# Side-chain replacements in a minibinder against FlgD

A tyrosine on a β-strand of FlgD, the flagellar hook assembly protein of Pannonibacter, offered a 64-residue minibinder both a ring to pack against and a hydroxyl for hydrogen bonding.

Target sequence: MSANVASVISSSGLGYLGQTVEAYGNTNTLTDGSATWGYTLDQSAESVTISIYDESGTKVWSGEGGTEAGSHSFTWDGTTTSGTQLEDGGVYTISISATDSSGSEIDGTTTVKGTVTGVDTSGTSSVLKIGGASVLVSNVISIG

Starting binder: HRKKYYIFFKSKEDFEKLYEYAELIKYEEDDDITFSILKDKDGWIWRVFGDKKGNYFFPAFKEN

Predicted structure:
Amino acid sequence: MSANVASVISSSGLGYLGQTVEAYGNTNTLTDGSATWGYTLDQSAESVTISIYDESGTKVWSGEGGTEAGSHSFTWDGTTTSGTQLEDGGVYTISISATDSSGSEIDGTTTVKGTVTGVDTSGTSSVLKIGGASVLVSNVISIG
Amino acid sequence: HRKKYYIFFKSKEDFEKLYEYAELIKYEEDDDITFSILKDKDGWIWRVFGDKKGNYFFPAFKEN
């Protein structure tokens, strides 16, 4: 075993407790009437469609998103496309579909951001609790 | 008393290994994503989203 102490501490994720982090992830929890995700487009899109799915795989909301290349923030208010308000505590998954002017798909990534309230070090890789989401420490992009 | 674990698949191969490991209970898809419910031999229920290209990581979660 040859991991240095700084590397082990960073890999364990214990230094993240109480910190606000952003990490790759598609899943978040509806809390206080909203759920927020980030998404990043590799290039400017002609069209962006945002879809929200519940834990059963049902698409509960769909709408348009920002199309400029780079990072975006999307906050969902917990209402279905038909106007029904969903209760807090549910876990939802976002999908971003972006196309250019030729109709070709544009790749992008999704993120979640929040304050780390827990760290699970029991596995090979540590998992951070960020609000209602759980992410691998290795997927953290930034702190702060 | 339920525990939920969110699992991030890093490749199509890792995503597809779950289908070999666990029994598929439900499968649905739309134009953009696939959704699967699987049950493993330890009794955990897995809910997994994927894309139709198999190149994306989607968070999955499991609970007992």

All structures and binding changes came from computer predictions, with nothing measured experimentally. Each variant was built on the template, meaning the best design up to that point, and every replacement was in the binder.

## Phe49→Leu/Phe58→Tyr

Phe49, on the binder's third strand, lay against target Tyr53, Gly57 and Thr93, while loop residue Phe58 grazed target Asn26, Thr93 and Ile94. The variant scored below the template. It had no reliable pose, perhaps because leucine lacked the ring's flat surface, though the added hydroxyl at 58 could also have mattered.

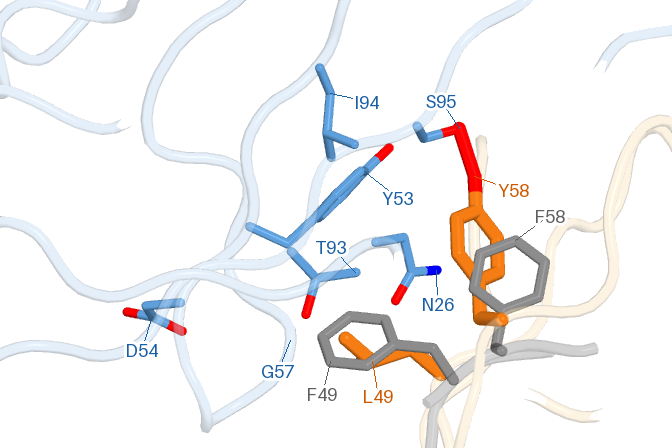
Phe49→Leu/Phe58→Tyr near target Asn26, Tyr53 and Thr93, with old side chains gray, new ones orange and target residues blue. Throughout, dashed lines are the polar contacts of just the one model drawn; the text follows the consensus of the predictions, so the two can differ.

## Phe35→Trp/Phe58→Met/Pro59→Met

Second-strand Phe35 covered target Ser56 and Gly57, loop residue Pro59 met target Asn26 and Thr27, and Phe58 made only light contact. Predicted binding was much weaker, and the binder could not be placed with confidence. Tryptophan may have crowded the target loop, or the methionines may have loosened the binder's own.

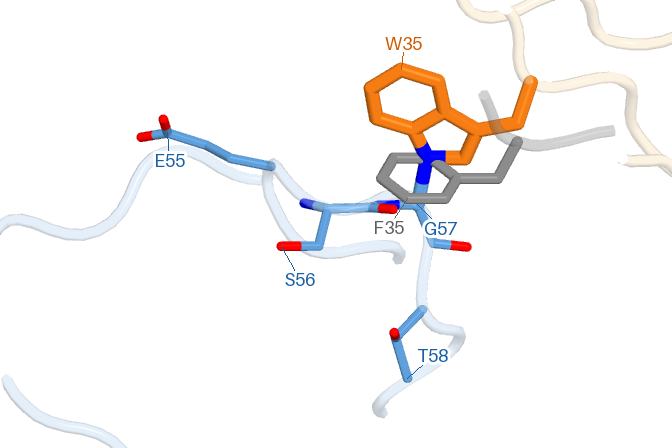
Phe35→Trp beside target Ser56 and Gly57.

## Asp32→Phe/Ile37→Val

Loop residue Asp32 skimmed target Ser51, Tyr53, Ser95 and Ser97, whereas second-strand Ile37 had no lasting contact. The pair was predicted to boost binding and was carried forward.

Phe32 rested on target Thr49 and Ser97, binder Phe8 gained target Val127, and binder Glu63 no longer sat near the like-charged target Glu55. A ring probably covered these small, uncharged strand residues better than a carboxylate, although neither replacement was tested alone.

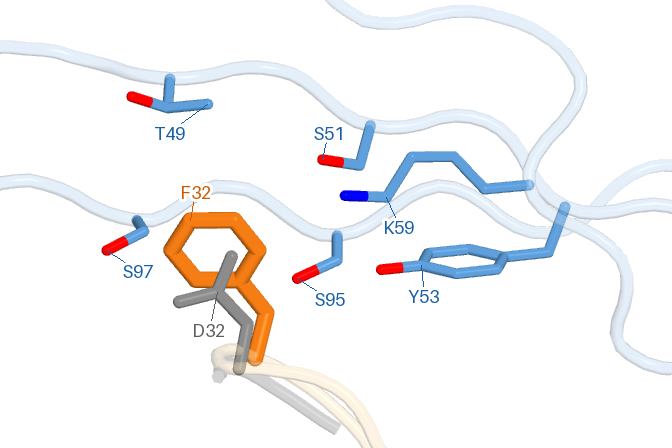
Asp32→Phe among target Thr49, Ser51, Ser95 and Ser97.

## Phe8→Trp/Pro59→Val

Loop residue Phe8 sat on the target's hydrophobic Val127, Val135 and Leu136, and Pro59 now only brushed target Asn26 and Thr27. The modelled interaction got weaker. Trp8 met target Gly25 instead and Val59 had no steady partner, though binder Arg47 gained a hydrogen bond to the target's Glu55 backbone. The larger ring may have fitted the hydrophobic patch poorly.

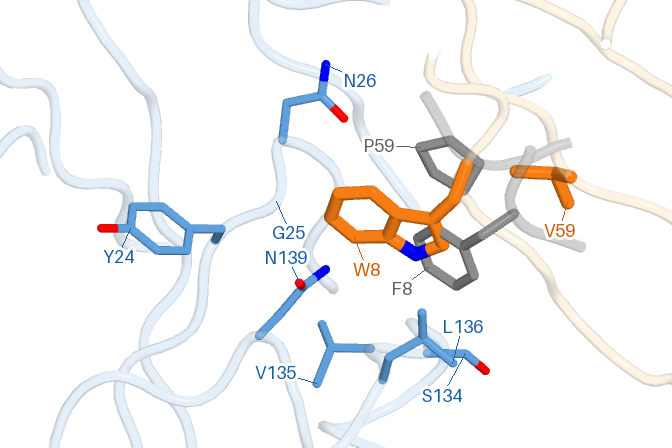
Phe8→Trp/Pro59→Val with target Gly25, Asn26, Val135 and Leu136.

## Lys4→Glu/Tyr5→Phe/Ile33→Tyr/Pro59→Ala

Among these loop residues, Lys4 formed a salt bridge with target Glu55, Ile33 leaned on target Tyr53, Pro59 made glancing contact and Tyr5 had no stable partner. This variant scored far below the template and gave no dependable pose. Charge reversal near Glu55 and crowding at Tyr53 were both plausible causes.

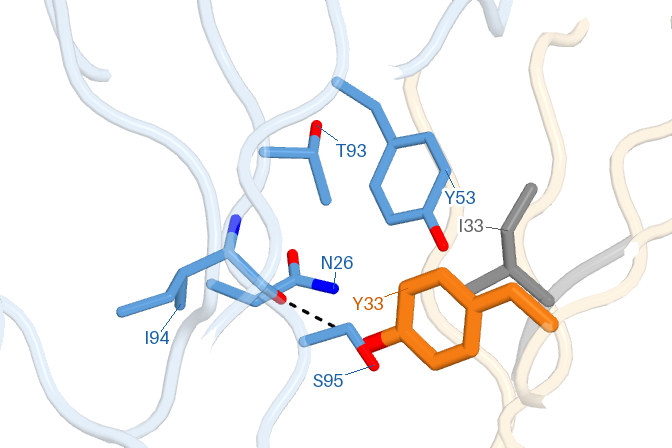
Ile33→Tyr near target Tyr53, Thr93 and Ser95.

## Phe8→Asn/Phe32→Ile

Phe8 occupied the target's hydrophobic patch, and Phe32 covered target Thr49 and Ser97. Replacing both was predicted to diminish binding sharply. No convincing complex emerged, suggesting that at least one of the rings supplied important packing.

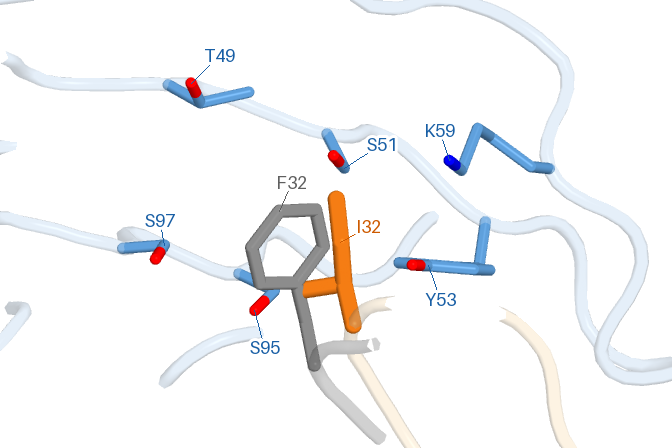
Phe32→Ile opposite target Thr49 and Ser97.

## Tyr6→Met

Loop residue Tyr6 lay against target Ser134 and hydrogen-bonded to the backbone of target Gly132. Predicted binding was weaker with methionine. Met6 only grazed target Val91 and Ser134, so losing the ring's packing and the hydrogen bond was the likely cost.

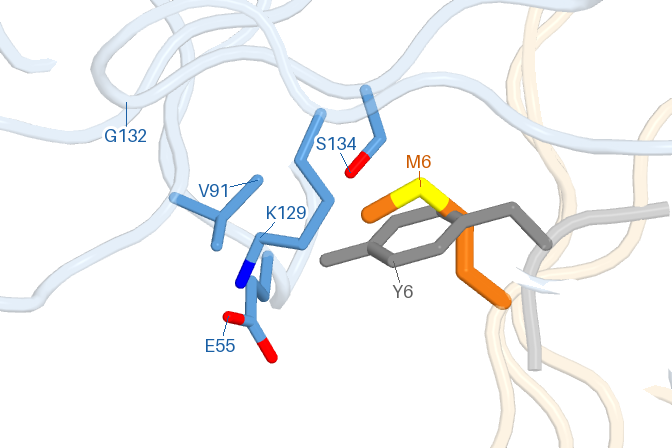
Tyr6→Met near target Val91, Gly132 and Ser134.

## Ile7→Asp

Ile7, in the same loop, had no persistent target contact. The variant scored above the template and took its place. In a shifted pose, Asp7 met target Leu136, while the binder gave up the Lys4 salt bridge, Tyr6's packing on target Ser134 and Phe8's on target Val135. These contacts did not readily explain the gain; a small polar residue may have favored a different loop shape.

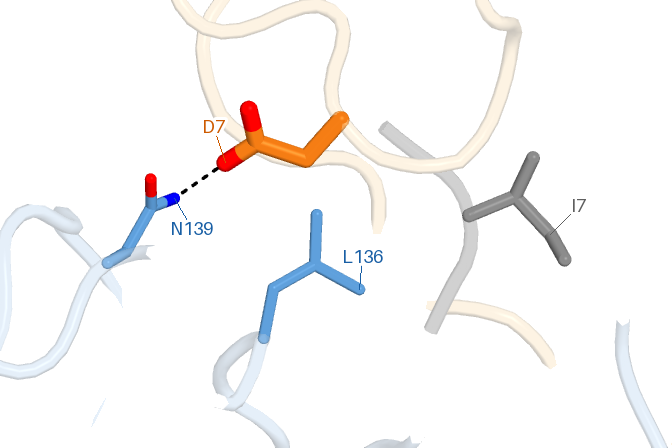
Ile7→Asp near target Leu136 and Asn139, with the old binder laid onto the new pose.

## Tyr56→Ile

Loop residue Tyr56 did not consistently touch the target. Predicted binding was essentially unchanged, and the template was retained. The pose moved, but Ile56 found no partner either.

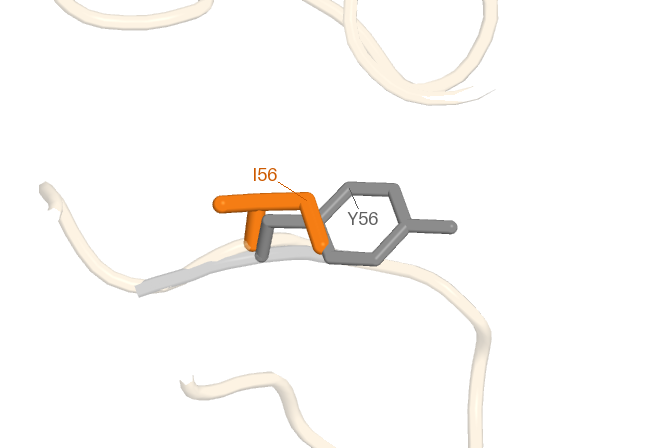
Tyr56→Ile, with no target residue close enough to draw.

## Tyr5→Thr/Phe8→Tyr/Phe32→Gly/Phe35→Tyr

Tyr5 now lay on target Tyr24 and Gly25 and hydrogen-bonded to the target's Thr110 backbone. Phe8 met target Val127, Phe32 target Thr49 and Ser97, and Phe35 target Ser56 and Gly57. The modelled interaction got far weaker, leaving no trustworthy pose. Removing two rings and adding hydroxyls to two others probably disturbed packing, with no single cause identifiable.

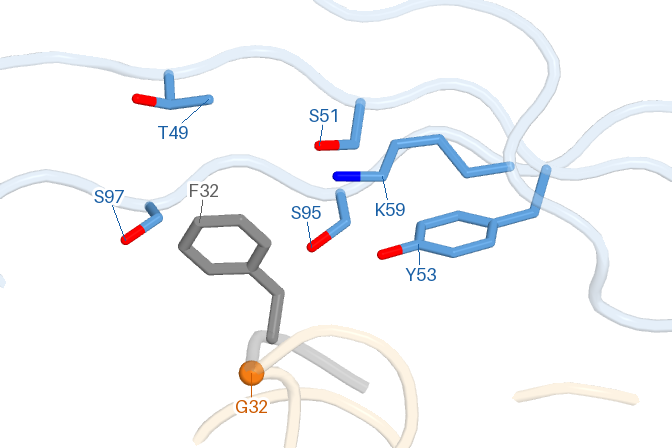
Phe32→Gly facing target Thr49 and Ser97.

## Asp7→Phe

Asp7 rested against target Leu136. Phenylalanine here scored below the template. The pose shifted and Phe7 held no steady contact, although binder Tyr6 reached target Ser134 and binder Lys53 reached target Glu105. As with isoleucine, a bulky hydrophobic side chain seemed to suit this position less well than aspartate.

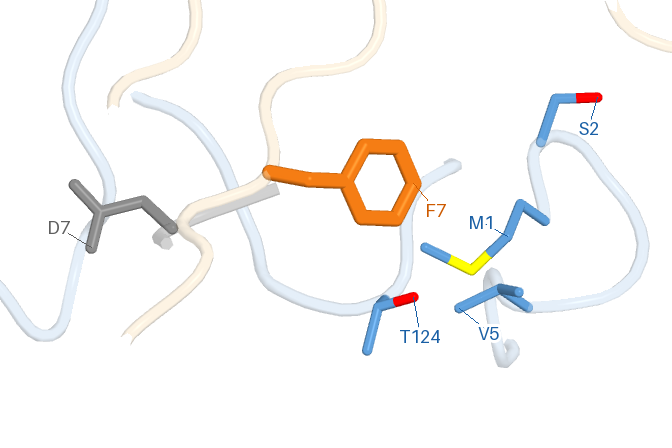
Asp7→Phe with target Met1, Ser2, Val5 and Thr124, the old binder laid onto the new pose.

## Phe9→Ile/Lys17→Glu/Ser36→Tyr/Tyr56→Ile

Loop residues Phe9 and Tyr56, helical Lys17 and second-strand Ser36 all lacked stable target contacts. Predicted binding was stronger, and all four replacements entered the template.

The new side chains did not engage the target either, but the pose changed, bringing binder Phe8, Phe57 and Pro59 onto target Ser125, Ser95 and Leu136, respectively. The benefit was presumably indirect and could not be assigned to one replacement; Tyr56→Ile alone had been neutral.

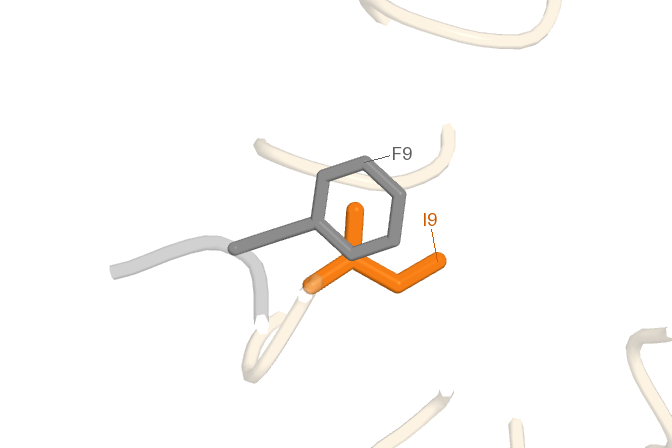
Phe9→Ile, with no target residue within drawing range.

## Lys3→Arg/Ser11→Thr/Lys53→Gln

Of these loop residues, Lys53 lightly touched target Glu105, and the others had no regular partner. The modelled interaction got stronger, making this the new template. Gln53 packed against Glu105, while Arg3 and Thr11 stayed unengaged. A closer fit may have mattered more than an opposite charge, though glutamine's contribution was not isolated.

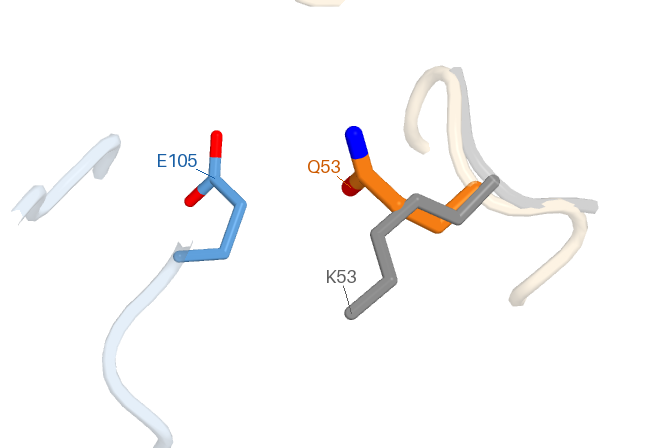
Lys53→Gln beside target Glu105.

## Arg3→Leu/Asp30→Glu/Gln53→Leu/Glu63→His

Loop residue Asp30 packed against and hydrogen-bonded to target Tyr53, and formed a salt bridge with target Lys59. Gln53 met target Glu105, Glu63 was again near target Glu55, and Arg3 had no partner. The variant scored far below the template, and its placement was uncertain. Lengthening Asp30 or putting leucine beside a carboxylate may have outweighed any relief of repulsion at 63.

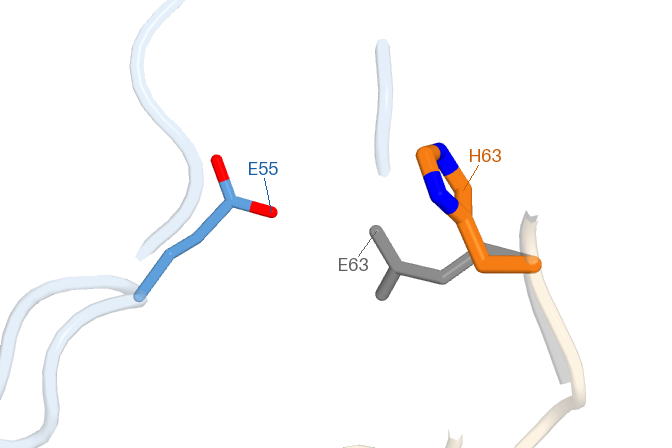
Glu63→His near target Glu55, with the variant laid onto the earlier design's pose.

## Tyr5→Lys/Phe35→His/Phe49→Asn/Pro59→Asn

Phe35 and Phe49 both lay against target Gly57, with Phe49 also on target Tyr53 and Thr93. Pro59 touched target Leu136, and Tyr5 no longer had a steady contact. These replacements were predicted to diminish binding greatly. No reliable pose remained, plausibly because polar groups are costly to bury where nonpolar ones had packed.

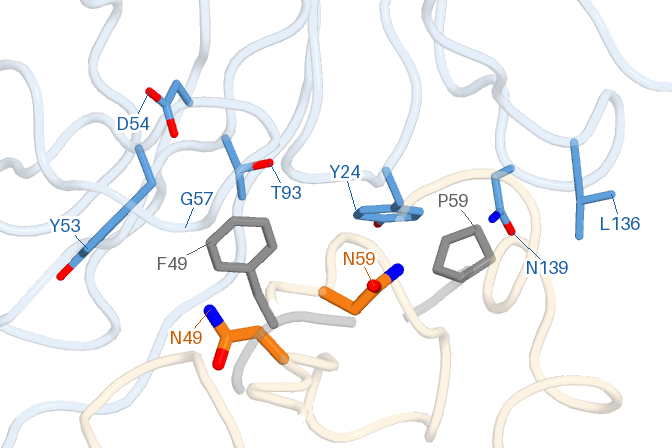
Phe49→Asn/Pro59→Asn with target Tyr53, Gly57, Thr93 and Leu136.

## Tyr5→Thr/Phe32→Met/Arg47→Tyr/Phe57→Tyr

Third-strand Arg47 lay along target Glu55 and hydrogen-bonded to its backbone. Loop residue Phe57 covered target Asn26, Thr93 and Ser95, Phe32 covered target Thr49 and Ser97, and Tyr5 was unengaged. Predicted binding was far weaker.

In the altered pose, Met32 also reached target Ser51, Ser95 and Ile96, Tyr57 hydrogen-bonded to target Ser95, and binder Asp31 formed a salt bridge with target Lys59. However, Tyr47 scarcely reached Glu55, binder Gln53 left target Glu105, and binder Phe61 left target Val127 and Ser134. Those losses apparently outweighed the new contacts.

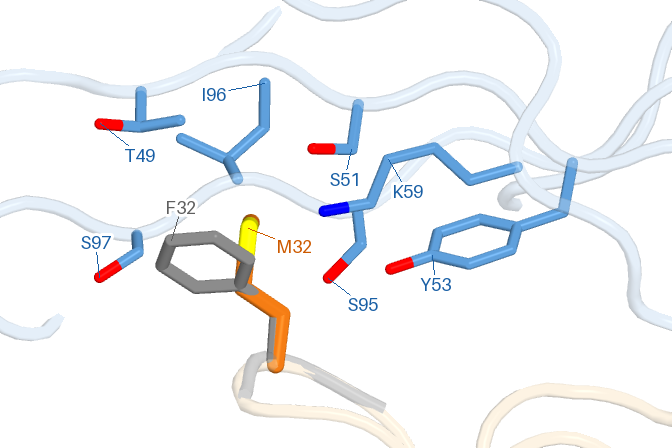
Phe32→Met among target Thr49, Ser51, Ser95, Ile96 and Ser97.

## The resulting design and what FlgD favored

The best design was the template established by Lys3→Arg/Ser11→Thr/Lys53→Gln, which scored far above the start. It also carried Asp32→Phe/Ile37→Val, Ile7→Asp and Phe9→Ile/Lys17→Glu/Ser36→Tyr/Tyr56→Ile.

Final binder: HRRKYYDFIKTKEDFEELYEYAELIKYEEDDFITFYVLKDKDGWIWRVFGDKQGNIFFPAFKEN

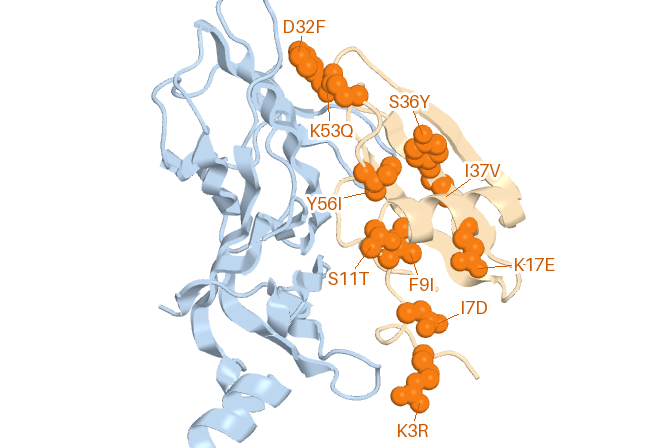
The final complex, with the target pale blue, the binder pale orange and side chains that differ from the start as orange spheres.

The predictions favored phenylalanines at binder positions 32, 35, 49 and 57, together with Ile33, covering target Tyr53 and the small residues around it. Binder Phe8, Pro59 and Phe61 provided nonpolar packing around target Leu136. Polar contacts completed the modelled interface: binder Asp30 with target Tyr53 and Lys59, binder Lys26 and Arg47 with the target backbone at Ser56 and Glu55, and binder Gln53 with target Glu105. At binder position 7, aspartate was preferred to isoleucine or phenylalanine.

The predictions disfavored variants that enlarged the interface phenylalanines, removed their rings or made them polar, as well as those that replaced Asp30 or Arg47. Those replacements came in groups, so the overall pattern was better supported than the requirement at any single position.